Mutating a nanobody against a bacterial acetyltransferase

The target was a bacterial acetyltransferase: MKKFIQNYLNRISYSQETSPNVDTLKKLQEHHLFHVPFENLDIHNHKKLSLNKENLYTKIVEQRRGGFCYELNGLFFLLLKELGFNAKMISACVYNNTKKEYGPEFDHLAIIVNLPQGEYLVDVGFGDFTLHPLKLTLEEKVNDPFGDFIFEETHQGSFTLYKIEGTTKTPQYSFTKTARQLEEFEGMCHYHQTSPDSHFTQKRLISIPVKNGRITISGDVLIKTENGIVSKSTLENEEAFQDVLMQYFK

The starting binder was a nanobody, numbered sequentially along its chain: EVQLVESGGGLVQPGGSLRLSCAASGFTVSHFIMGWFRQAPGQEREFVALISWESDDTDYSDSARGRFTISRDNAKNTVYLQMNSLKPEDTGVYFCAAWEIPREDRRKFKLYWGQGTQVTVSS

Here is the predicted structure of the unmutated complex.
Amino acid sequence: MKKFIQNYLNRISYSQETSPNVDTLKKLQEHHLFHVPFENLDIHNHKKLSLNKENLYTKIVEQRRGGFCYELNGLFFLLLKELGFNAKMISACVYNNTKKEYGPEFDHLAIIVNLPQGEYLVDVGFGDFTLHPLKLTLEEKVNDPFGDFIFEETHQGSFTLYKIEGTTKTPQYSFTKTARQLEEFEGMCHYHQTSPDSHFTQKRLISIPVKNGRITISGDVLIKTENGIVSKSTLENEEAFQDVLMQYFK
Amino acid sequence: EVQLVESGGGLVQPGGSLRLSCAASGFTVSHFIMGWFRQAPGQEREFVALISWESDDTDYSDSARGRFTISRDNAKNTVYLQMNSLKPEDTGVYFCAAWEIPREDRRKFKLYWGQGTQVTVSS
């Protein structure tokens, strides 16, 4: 137990106080995001994903890998619980902007944390998303270093998170506050590993925020964003891919 | 109306075998991802095995791989878990689960659970 906490905190280079308050939560999520990439590489290396807690710890903490939403938020939830946060996992339906429709229940795993200041949406597994916990306050803009967001109750007990860009409001995902267990996500985790209809089976993806930007490999394309300026280059072969992996994602 | 009914649990000696059955009603098992989970006393429910919709692709937990086999009989609308080389650590309540992956309206996706069947591997 204490070893789990110490090694996880070392994995994300966190050496500050661990009291279960809003400042600690904010810093933990920030440290996690800057050190643990979003990635689907195991799917493309023919390695089955495991939502077993010990296997998540070994992969992400000991082997210093990333993962995708179930793995990242699943393990981060365990850290928050071990630190004494009042946290629960929730199911989210991801909005597909191309099809203009929501995905199914369990399409995404996120976290709600209850603090004296209110409820916070915590997510370290959605890829390019928020840096900090979002206070769940309906119809009130929430400013985050990575963008502006707003929550709406779209049906009784059902909420939708939107990203705001200028005057445009784009749905990200919808959710209920029903507490979920990690095993409830096994079916959709399998779907995203195996179905040709899942975007995760189409190409390798790994992404991490960096100071003032983000580094992403999507298929054979390296994408760097720095201060709003996007640059792209083609990775010519597997050696080039591994070099970039070692340079930016180690 | 969707129901999953497990059967086949019981008491078995270490090294023995059991076959669990999950009879489904209200849906067709080949259109769902079907799975088995277990829960030992005082522990959280853990994944054991699943079988994919249509393709019969399978996946197993580390503790089940090589000893357990999940299979599906579409004519009987039933999913099985063949458990061989059973160990005391396999003791628990085994639950059948089904994830609906509808192709048209994904908002209707649901997860269904059975009531469970007890498996006891004597020490």
């Amino acid at each position: 137990m204490k070893k789990f906490i110490q090694n996880y905190l070392n994995r994300i280079s966190y050496s500050q106080e661990t009291s279960p308050n809003v400042d600690t939560l904010k810093k933990l999520q920030e440290h996690h995001l800057f050190h643990v990439p979003f990635e689907n590489l195991d799917i493309h290396n023919h390695k089955k994903l495991s939502l077993n807690k010990e296997n998540l710890y070994t992969k992400i903490v000991e082997q210093r890998r990333g993962g995708f939403c179930y793995e990242l938020n699943g393990l981060f939830f365990l850290l928050l619980k071990e630190l004494g946060f009042n946290a629960k996992m929730i199911s989210a339906c991801v909005y597909n902007n191309t099809k203009k429709e929501y995905g199914p229940e369990f399409d995404h795993l996120a976290i709600i944390v209850n603090l004296p200041q209110g409820e916070y949406l915590v997510d370290v597994g959605f890829g390019d998303f928020t840096l900090h916990p979002l206070k769940l306050t309906l119809e009130e803009k929430v400013n985050d270093p990575f963008g502006d967001f707003i929550f709406e109750e779209t049906h009784q007990g059902s909420f939708t998170l939107y990203k705001i860009e200028g005057t445009t409001k784009t749905p990200q995902y919808s959710f209920t506050k029903t507490a979920r267990q990690l095993e409830e996500f096994e079916g959709m985790c399998h779907y995203h590993q195996t179905s040709p209809d899942s975007h995760f089976t189409q190409k390798r993806l790994i992404s991490i925020p960096v100071k003032n930007g983000r580094i992403t490999i999507s298929g054979d394309v390296l994408i760097k964003t720095e201060n709003g300026i996007v640059s792209k280059s083609t990775l010519e072969n597997e050696e080039a891919f591994q070099d970039v992996l070692m340079q930016y994602f180690k | 109306e969707v129901q999953l009914v497990e059967s086949g649990g019981g008491l078995v000696q270490p090294g023995g075998s059991l076959r669990l059955s999950c009879a489904a009603s209200g849906f067709t098992v080949s259109h769902f991802i079907m799975g088995w989970f277990r829960q030992a006393p005082g522990q959280e429910r853990e994944f054991v095995a699943l079988i994919s919709w249509e393709s019969d692709d399978t996946d197993y937990s580390d503790s089940a791989r090589g000893r357990f086999t999940i299979s599906r009989d579409n004519a009987k609308n039933t999913v099985y878990l063949q458990m061989n080389s059973l160990k005391p650590e396999d003791t628990g309540v085994y639950f059948c689960a089904a994830w609906e992956i509808p192709r048209e309206d994904r908002r209707k996706f649901k997860l269904y659970w059975g009531q469970g069947t007890q498996v006891t591997v004597s020490s």

All structures and outcomes here were predicted by computation, and none was checked by experiment.

The first variant carried F109P, in the binder's CDR3 loop, and was predicted to bind the target better than the starting design. F109 had rested against target P104, E105, F106 and M188. Proline kept only the packing against P104, but its backbone formed a hydrogen bond with that of target E105. Elsewhere, binder I33 gained contact with target H190, and binder P102 with target P104 and Y191. Proline restricts the backbone, so it may have held the loop in a shape that suited this surface. This variant became the working design.

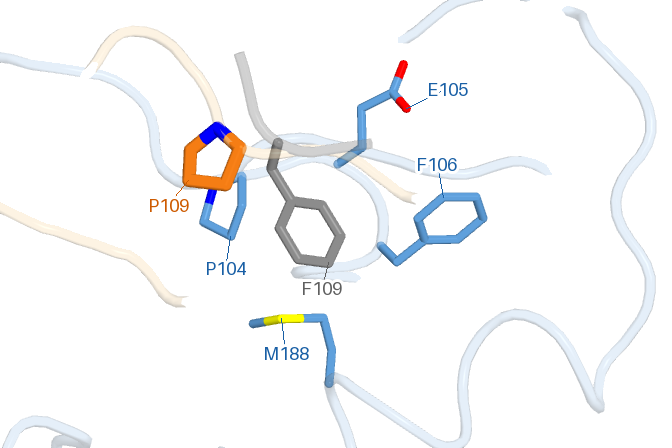
F109P beside target P104, E105, F106 and M188, with the old side chain in gray, the new one in orange and target residues in blue. In every panel, a dashed line is a polar contact in that particular model; the discussion ignores those that don't recur across predictions.

Relative to the working design, I33H in CDR1 together with W53S in CDR2 made a far poorer predicted binder. Binder I33 had lain against target G187, H190 and Y191, and binder W53 against target Y191 and S195. The variant could not be placed reliably, so its contacts were unknown. Replacing hydrophobic side chains with more polar ones probably removed useful packing around target Y191, though neither mutation could be blamed alone.

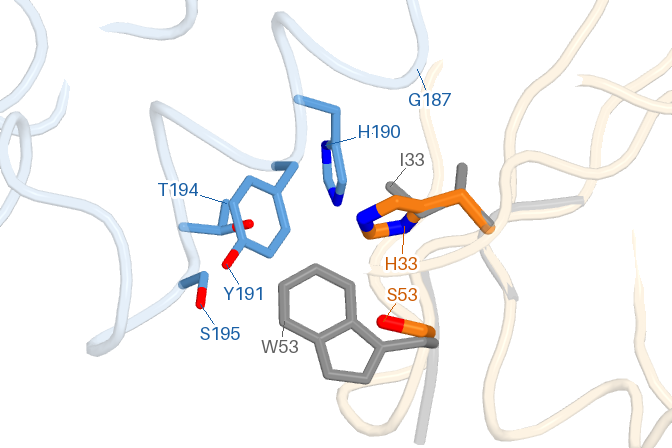
I33H and W53S laid onto the earlier design's pose, with target G187, H190, Y191, T194 and S195.

Against the target, S52E in CDR2 made for a much worse binder in the prediction. The serine had touched target H190 and hydrogen-bonded to it, and the glutamate did both as well, so the contacts did not explain the loss. One possibility was that a longer, negatively charged side chain was costly to accommodate near an already acidic target helix.

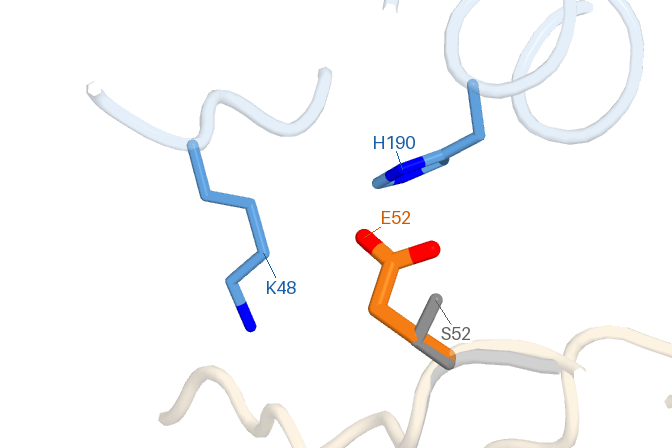
S52E with target K48 and H190, the old binder laid onto the new pose.

The model indicated that L50K with W53H, both in CDR2, greatly weakened the interface. Binder L50 had packed against target E186 and H190; lysine stayed against E186 and formed a salt bridge with it, but left H190. Histidine at binder position 53 only grazed target H190, giving up the tryptophan's contacts with target Y191 and S195. The binder also adopted a different pose. The new salt bridge apparently could not offset the lost packing, although the two mutations' effects were not separable.

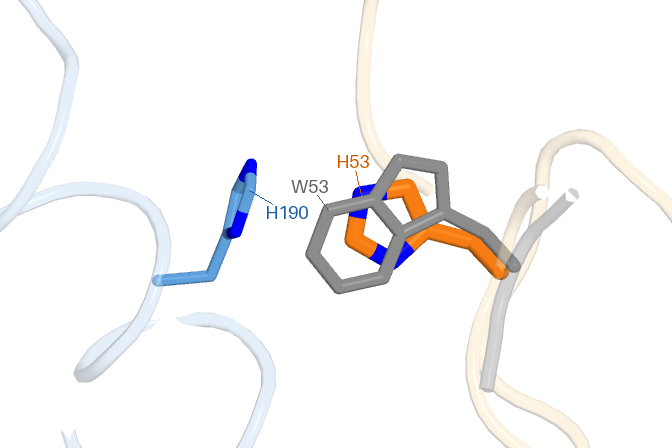
W53H with target H190, the old binder laid onto the new pose.

The P102I variant, altered in CDR3, was predicted to be about as good a binder as the working design. The proline had touched target P104 and Y191, whereas isoleucine made no lasting contact, and binder W53 also lost its contact with target S195. Those contacts therefore seemed to contribute little. The working design kept P102.

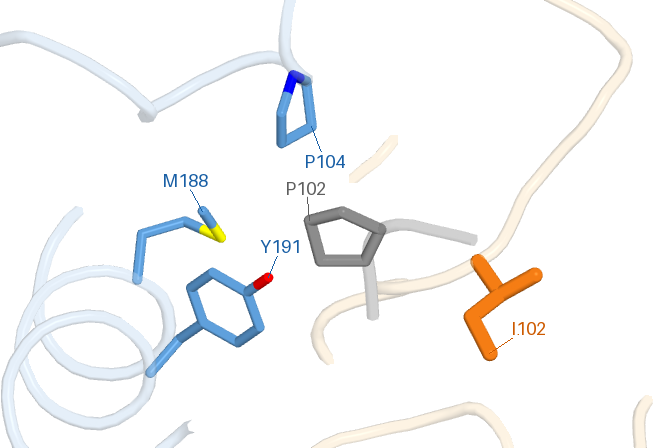
P102I with target P104, M188 and Y191.

Compared with the working design, W99F in CDR3 made the nanobody a poorer predicted binder. Binder W99 had hydrogen-bonded to the backbone of target E184 while lying against E186 and G187. Phenylalanine, whose ring has no hydrogen-bond donor, kept only the G187 contact. Glycine leaves a helix surface open to a flat ring, but a ring alone appeared insufficient here.

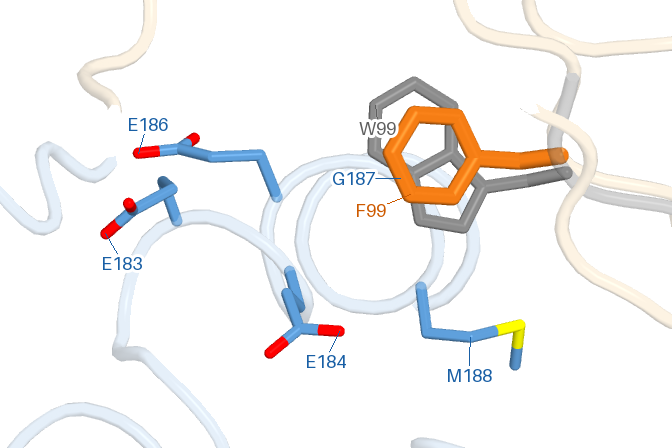
W99F with target E183, E184, E186, G187 and M188.

D59M in CDR2, combined with the reversion P109F, made for a worse binder in the model. Binder D59 had sat near target E186, another negative charge; methionine removed that pairing and packed against target K48, L49 and S50. Binder F109 recovered its broad packing but lost the backbone hydrogen bond to target E105. Given the first variant, the reversion was a plausible cause, and the value of D59M by itself remained unknown.

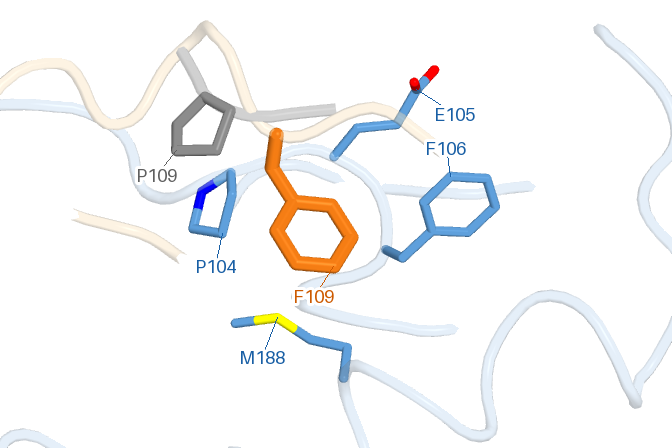
P109F with target P104, E105, F106 and M188.

According to the model, P102D with P109F weakened the interface. Aspartate gave up the proline's contacts with target P104 and Y191 and found no stable partner, while binder F109 again traded the backbone hydrogen bond for wider packing. The pose shifted: binder S52 came away from target H190, binder W53 left target Y191, and binder R106 approached the like-charged target K99. Either mutation could have contributed.

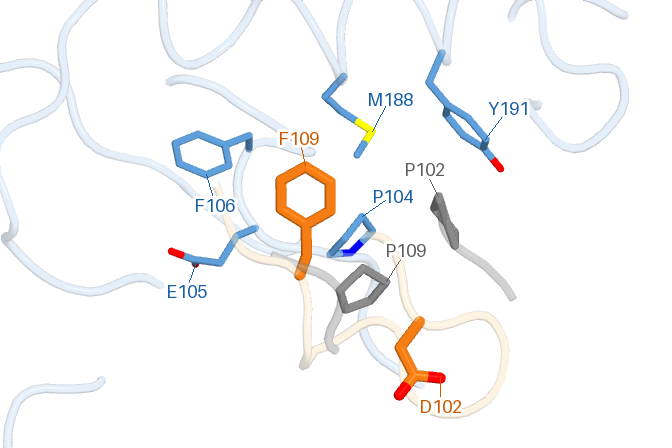
P109F and P102D with target P104, E105, F106, M188 and Y191.

The P109W variant was a worse predicted binder than the working design. Tryptophan lay against target P104, E105 and M188, but, like phenylalanine, lacked the backbone hydrogen bond to E105. Both aromatic residues had now fallen short of proline, suggesting that backbone geometry mattered more than side-chain bulk at binder position 109.

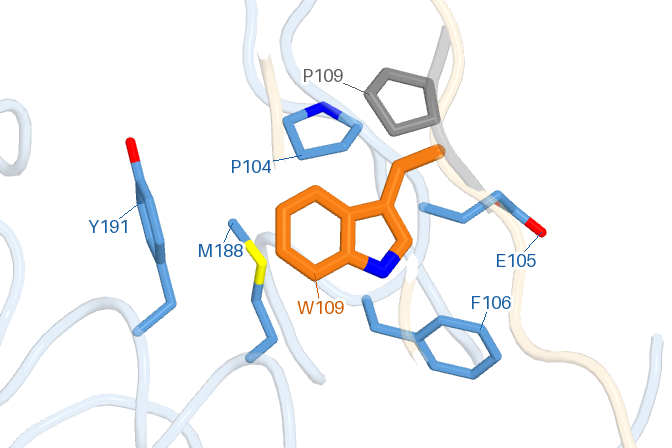
P109W with target P104, E105, F106, M188 and Y191.

Relative to the working design, W53F with W99M gave a far poorer binder in the prediction. No dependable pose emerged from which to read new contacts. The mutations shrank the ring that had met target Y191 and S195, and removed the one that had covered target G187 and hydrogen-bonded to E184. Disturbing both sites may have left too little to seat the binder.

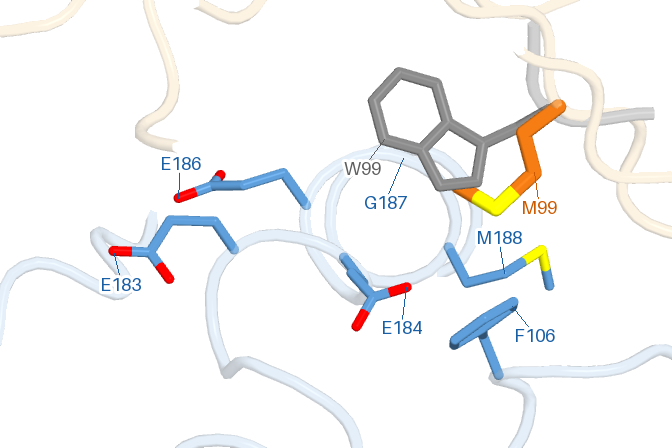
W99M laid onto the earlier design's pose, with target F106, E183, E184, E186, G187 and M188.

Against the target, W99F with P102I made for a much worse predicted binder. The model could not settle on a trustworthy placement. Separately, W99F had been harmful and P102I about neutral, so the pair cost more than its parts suggested. Perhaps the packing of binder P102 against target P104 and Y191 was dispensable only while binder W99 anchored the loop.

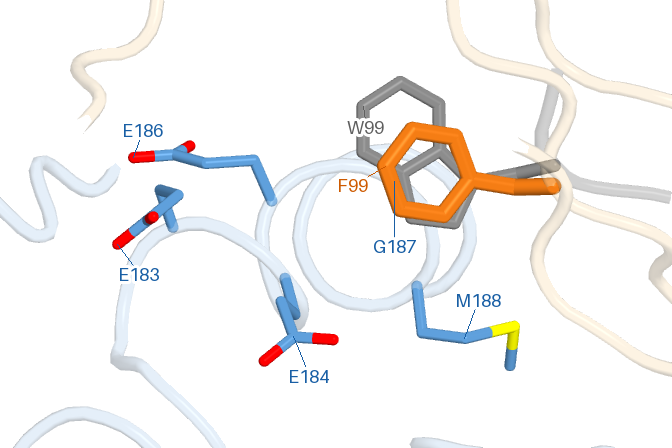
W99F with target E183, E184, E186, G187 and M188.

The model indicated that W99N severely weakened the interface. The binder's position was again too uncertain to assign contacts. Asparagine can donate a hydrogen bond, as tryptophan had to target E184, but it is short and has no ring to lay over target G187. Binder position 99 seemed to need aromatic size as well as a polar group.

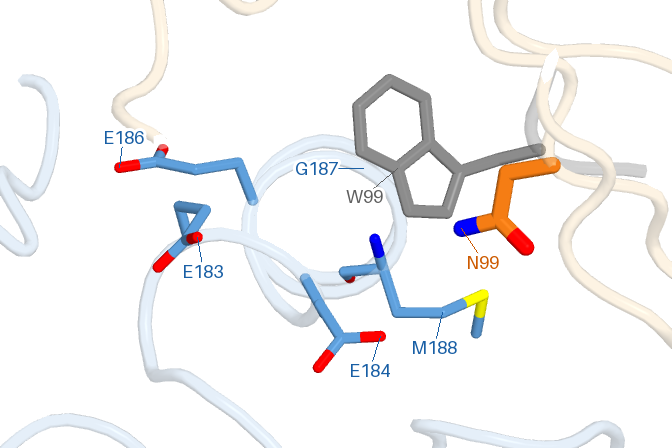
W99N with target E183, E184, E186, G187 and M188.

The W99Y variant was computed to be a worse binder than the working design. Tyrosine preserved the tryptophan's contacts, adding packing against target E184 and hydrogen bonds to the backbone of target E183 and G187. These contacts did not account for the decline, a reminder that extra hydrogen bonds need not improve a design.

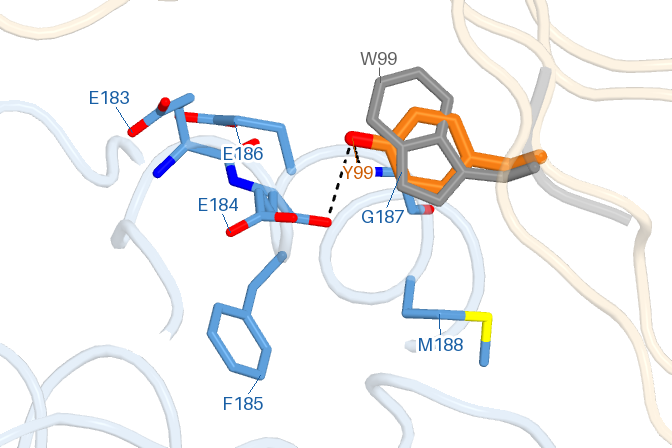
W99Y with target E183, E184, F185, E186, G187 and M188.

Relative to the working design, W99Y with K110S, also in CDR3, made the nanobody a better predicted binder. Binder K110 had scarcely reached target E105. Serine packed against it and formed hydrogen bonds involving both its own backbone and that of E105. Binder Y99 lay on target G187 and hydrogen-bonded to the backbone of E184 and G187. The pose shifted, giving binder R45 a salt bridge with target E183 and bringing binder L50 and I101 against target G187 and M188, respectively. Binder S52 lost its packing against target H190, as did binder W53 against target Y191 and S195.

Only K110S distinguished this variant from the preceding one, so serine made the difference when Y99 was present, perhaps because its small size let the loop approach target E105. Both mutations entered the working design, alongside F109P.

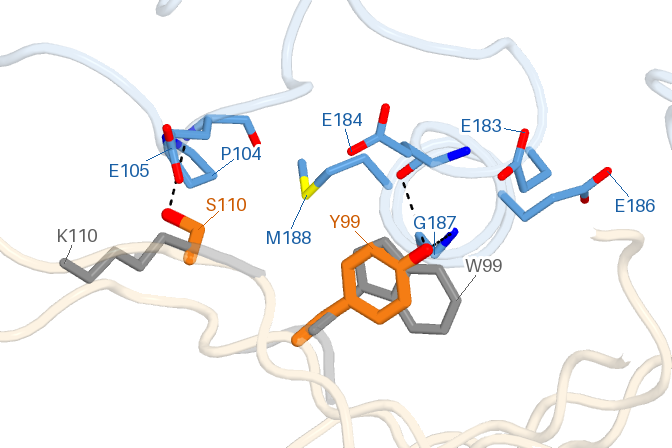
W99Y and K110S with target P104, E105, E183, E184, E186, G187 and M188.

Against the target, P102R made for a better binder in the prediction. In the shifted pose, binder P102 no longer had a consistent partner. Arginine formed a salt bridge with target D197, while binder I101 lost its contact with target M188. A long, positive side chain suited that acidic loop residue, which neither isoleucine nor aspartate had engaged in earlier backgrounds. P102R joined the working design.

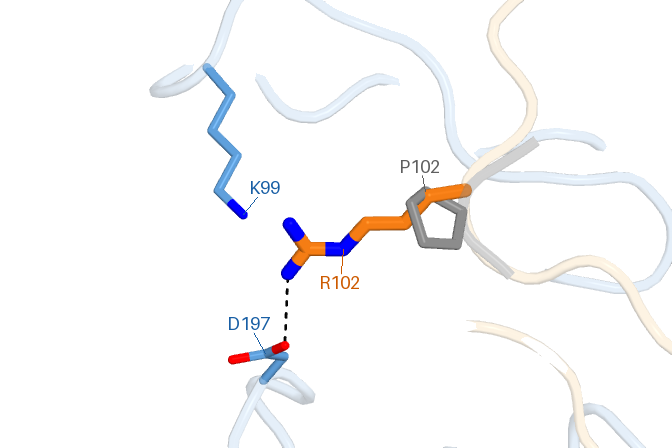
P102R with target K99 and D197.

According to the model, the reversion Y99W weakened the interface. Tryptophan kept the hydrogen bond to the backbone of target E184, lost the one to G187, and moved part of its packing from E184 to E186. Binder D59 gained contact with target K48, but binder I33 left target H190 and binder L50 left target G187. The earlier preference for tryptophan had reversed, suggesting that the better ring depended on the surrounding loop, which now held S110 and R102. The working design kept Y99.

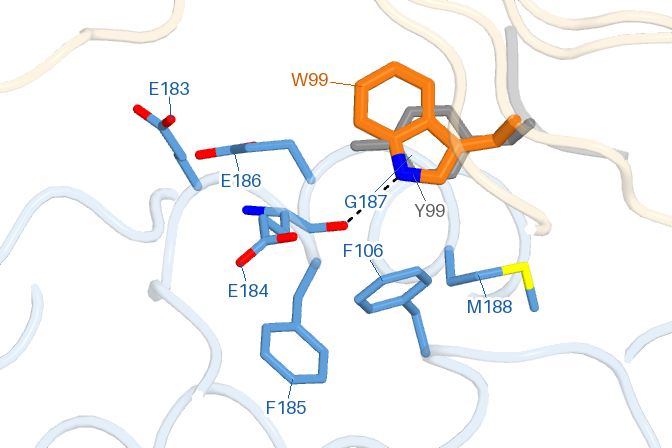
Y99W with target F106, E183, E184, F185, E186, G187 and M188.

The best design overall carried W99Y, P102R, F109P and K110S. It was predicted to bind far better than the starting design, and its interface was modelled with confidence.

Its sequence was: EVQLVESGGGLVQPGGSLRLSCAASGFTVSHFIMGWFRQAPGQEREFVALISWESDDTDYSDSARGRFTISRDNAKNTVYLQMNSLKPEDTGVYFCAAYEIRREDRRKPSLYWGQGTQVTVSS

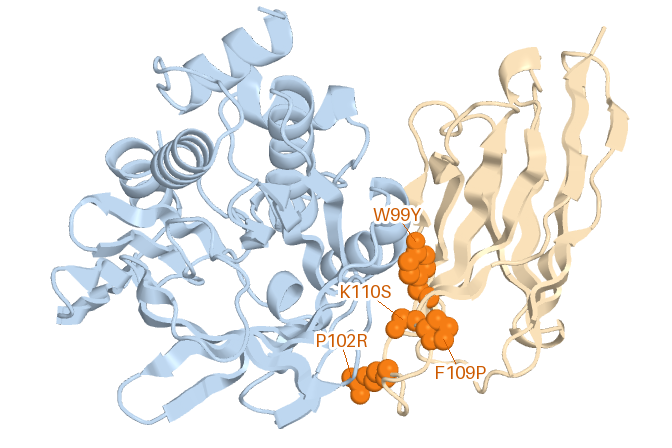
The whole final complex, with the target in pale blue, the binder in pale orange and the side chains that differ from the start as orange spheres.

Taken together, the predictions favored a binder that covered the target helix from E183 to T194 and held the loops beside it with CDR3. At binder position 99, they favored an aromatic hydrogen-bond donor over target G187: tyrosine in the final loop, tryptophan in the earlier one with K110. They also favored proline at binder position 109, a small hydrogen-bonding serine at 110 against target E105, and arginine at 102 to reach target D197. In the final model, binder I33, L50 and I101 supplied hydrophobic packing around target H190 and Y191. Binder framework residues F37, R45 and F47 met target E183 and E186, though they were never mutated.

The predictions disfavored a non-aromatic side chain or phenylalanine at binder position 99, large aromatics at 109 and glutamate at 52. They also disfavored polar replacements of binder I33 or L50 paired with the loss of W53. Because the preference at position 99 changed with its neighbors, these choices were best judged in combination.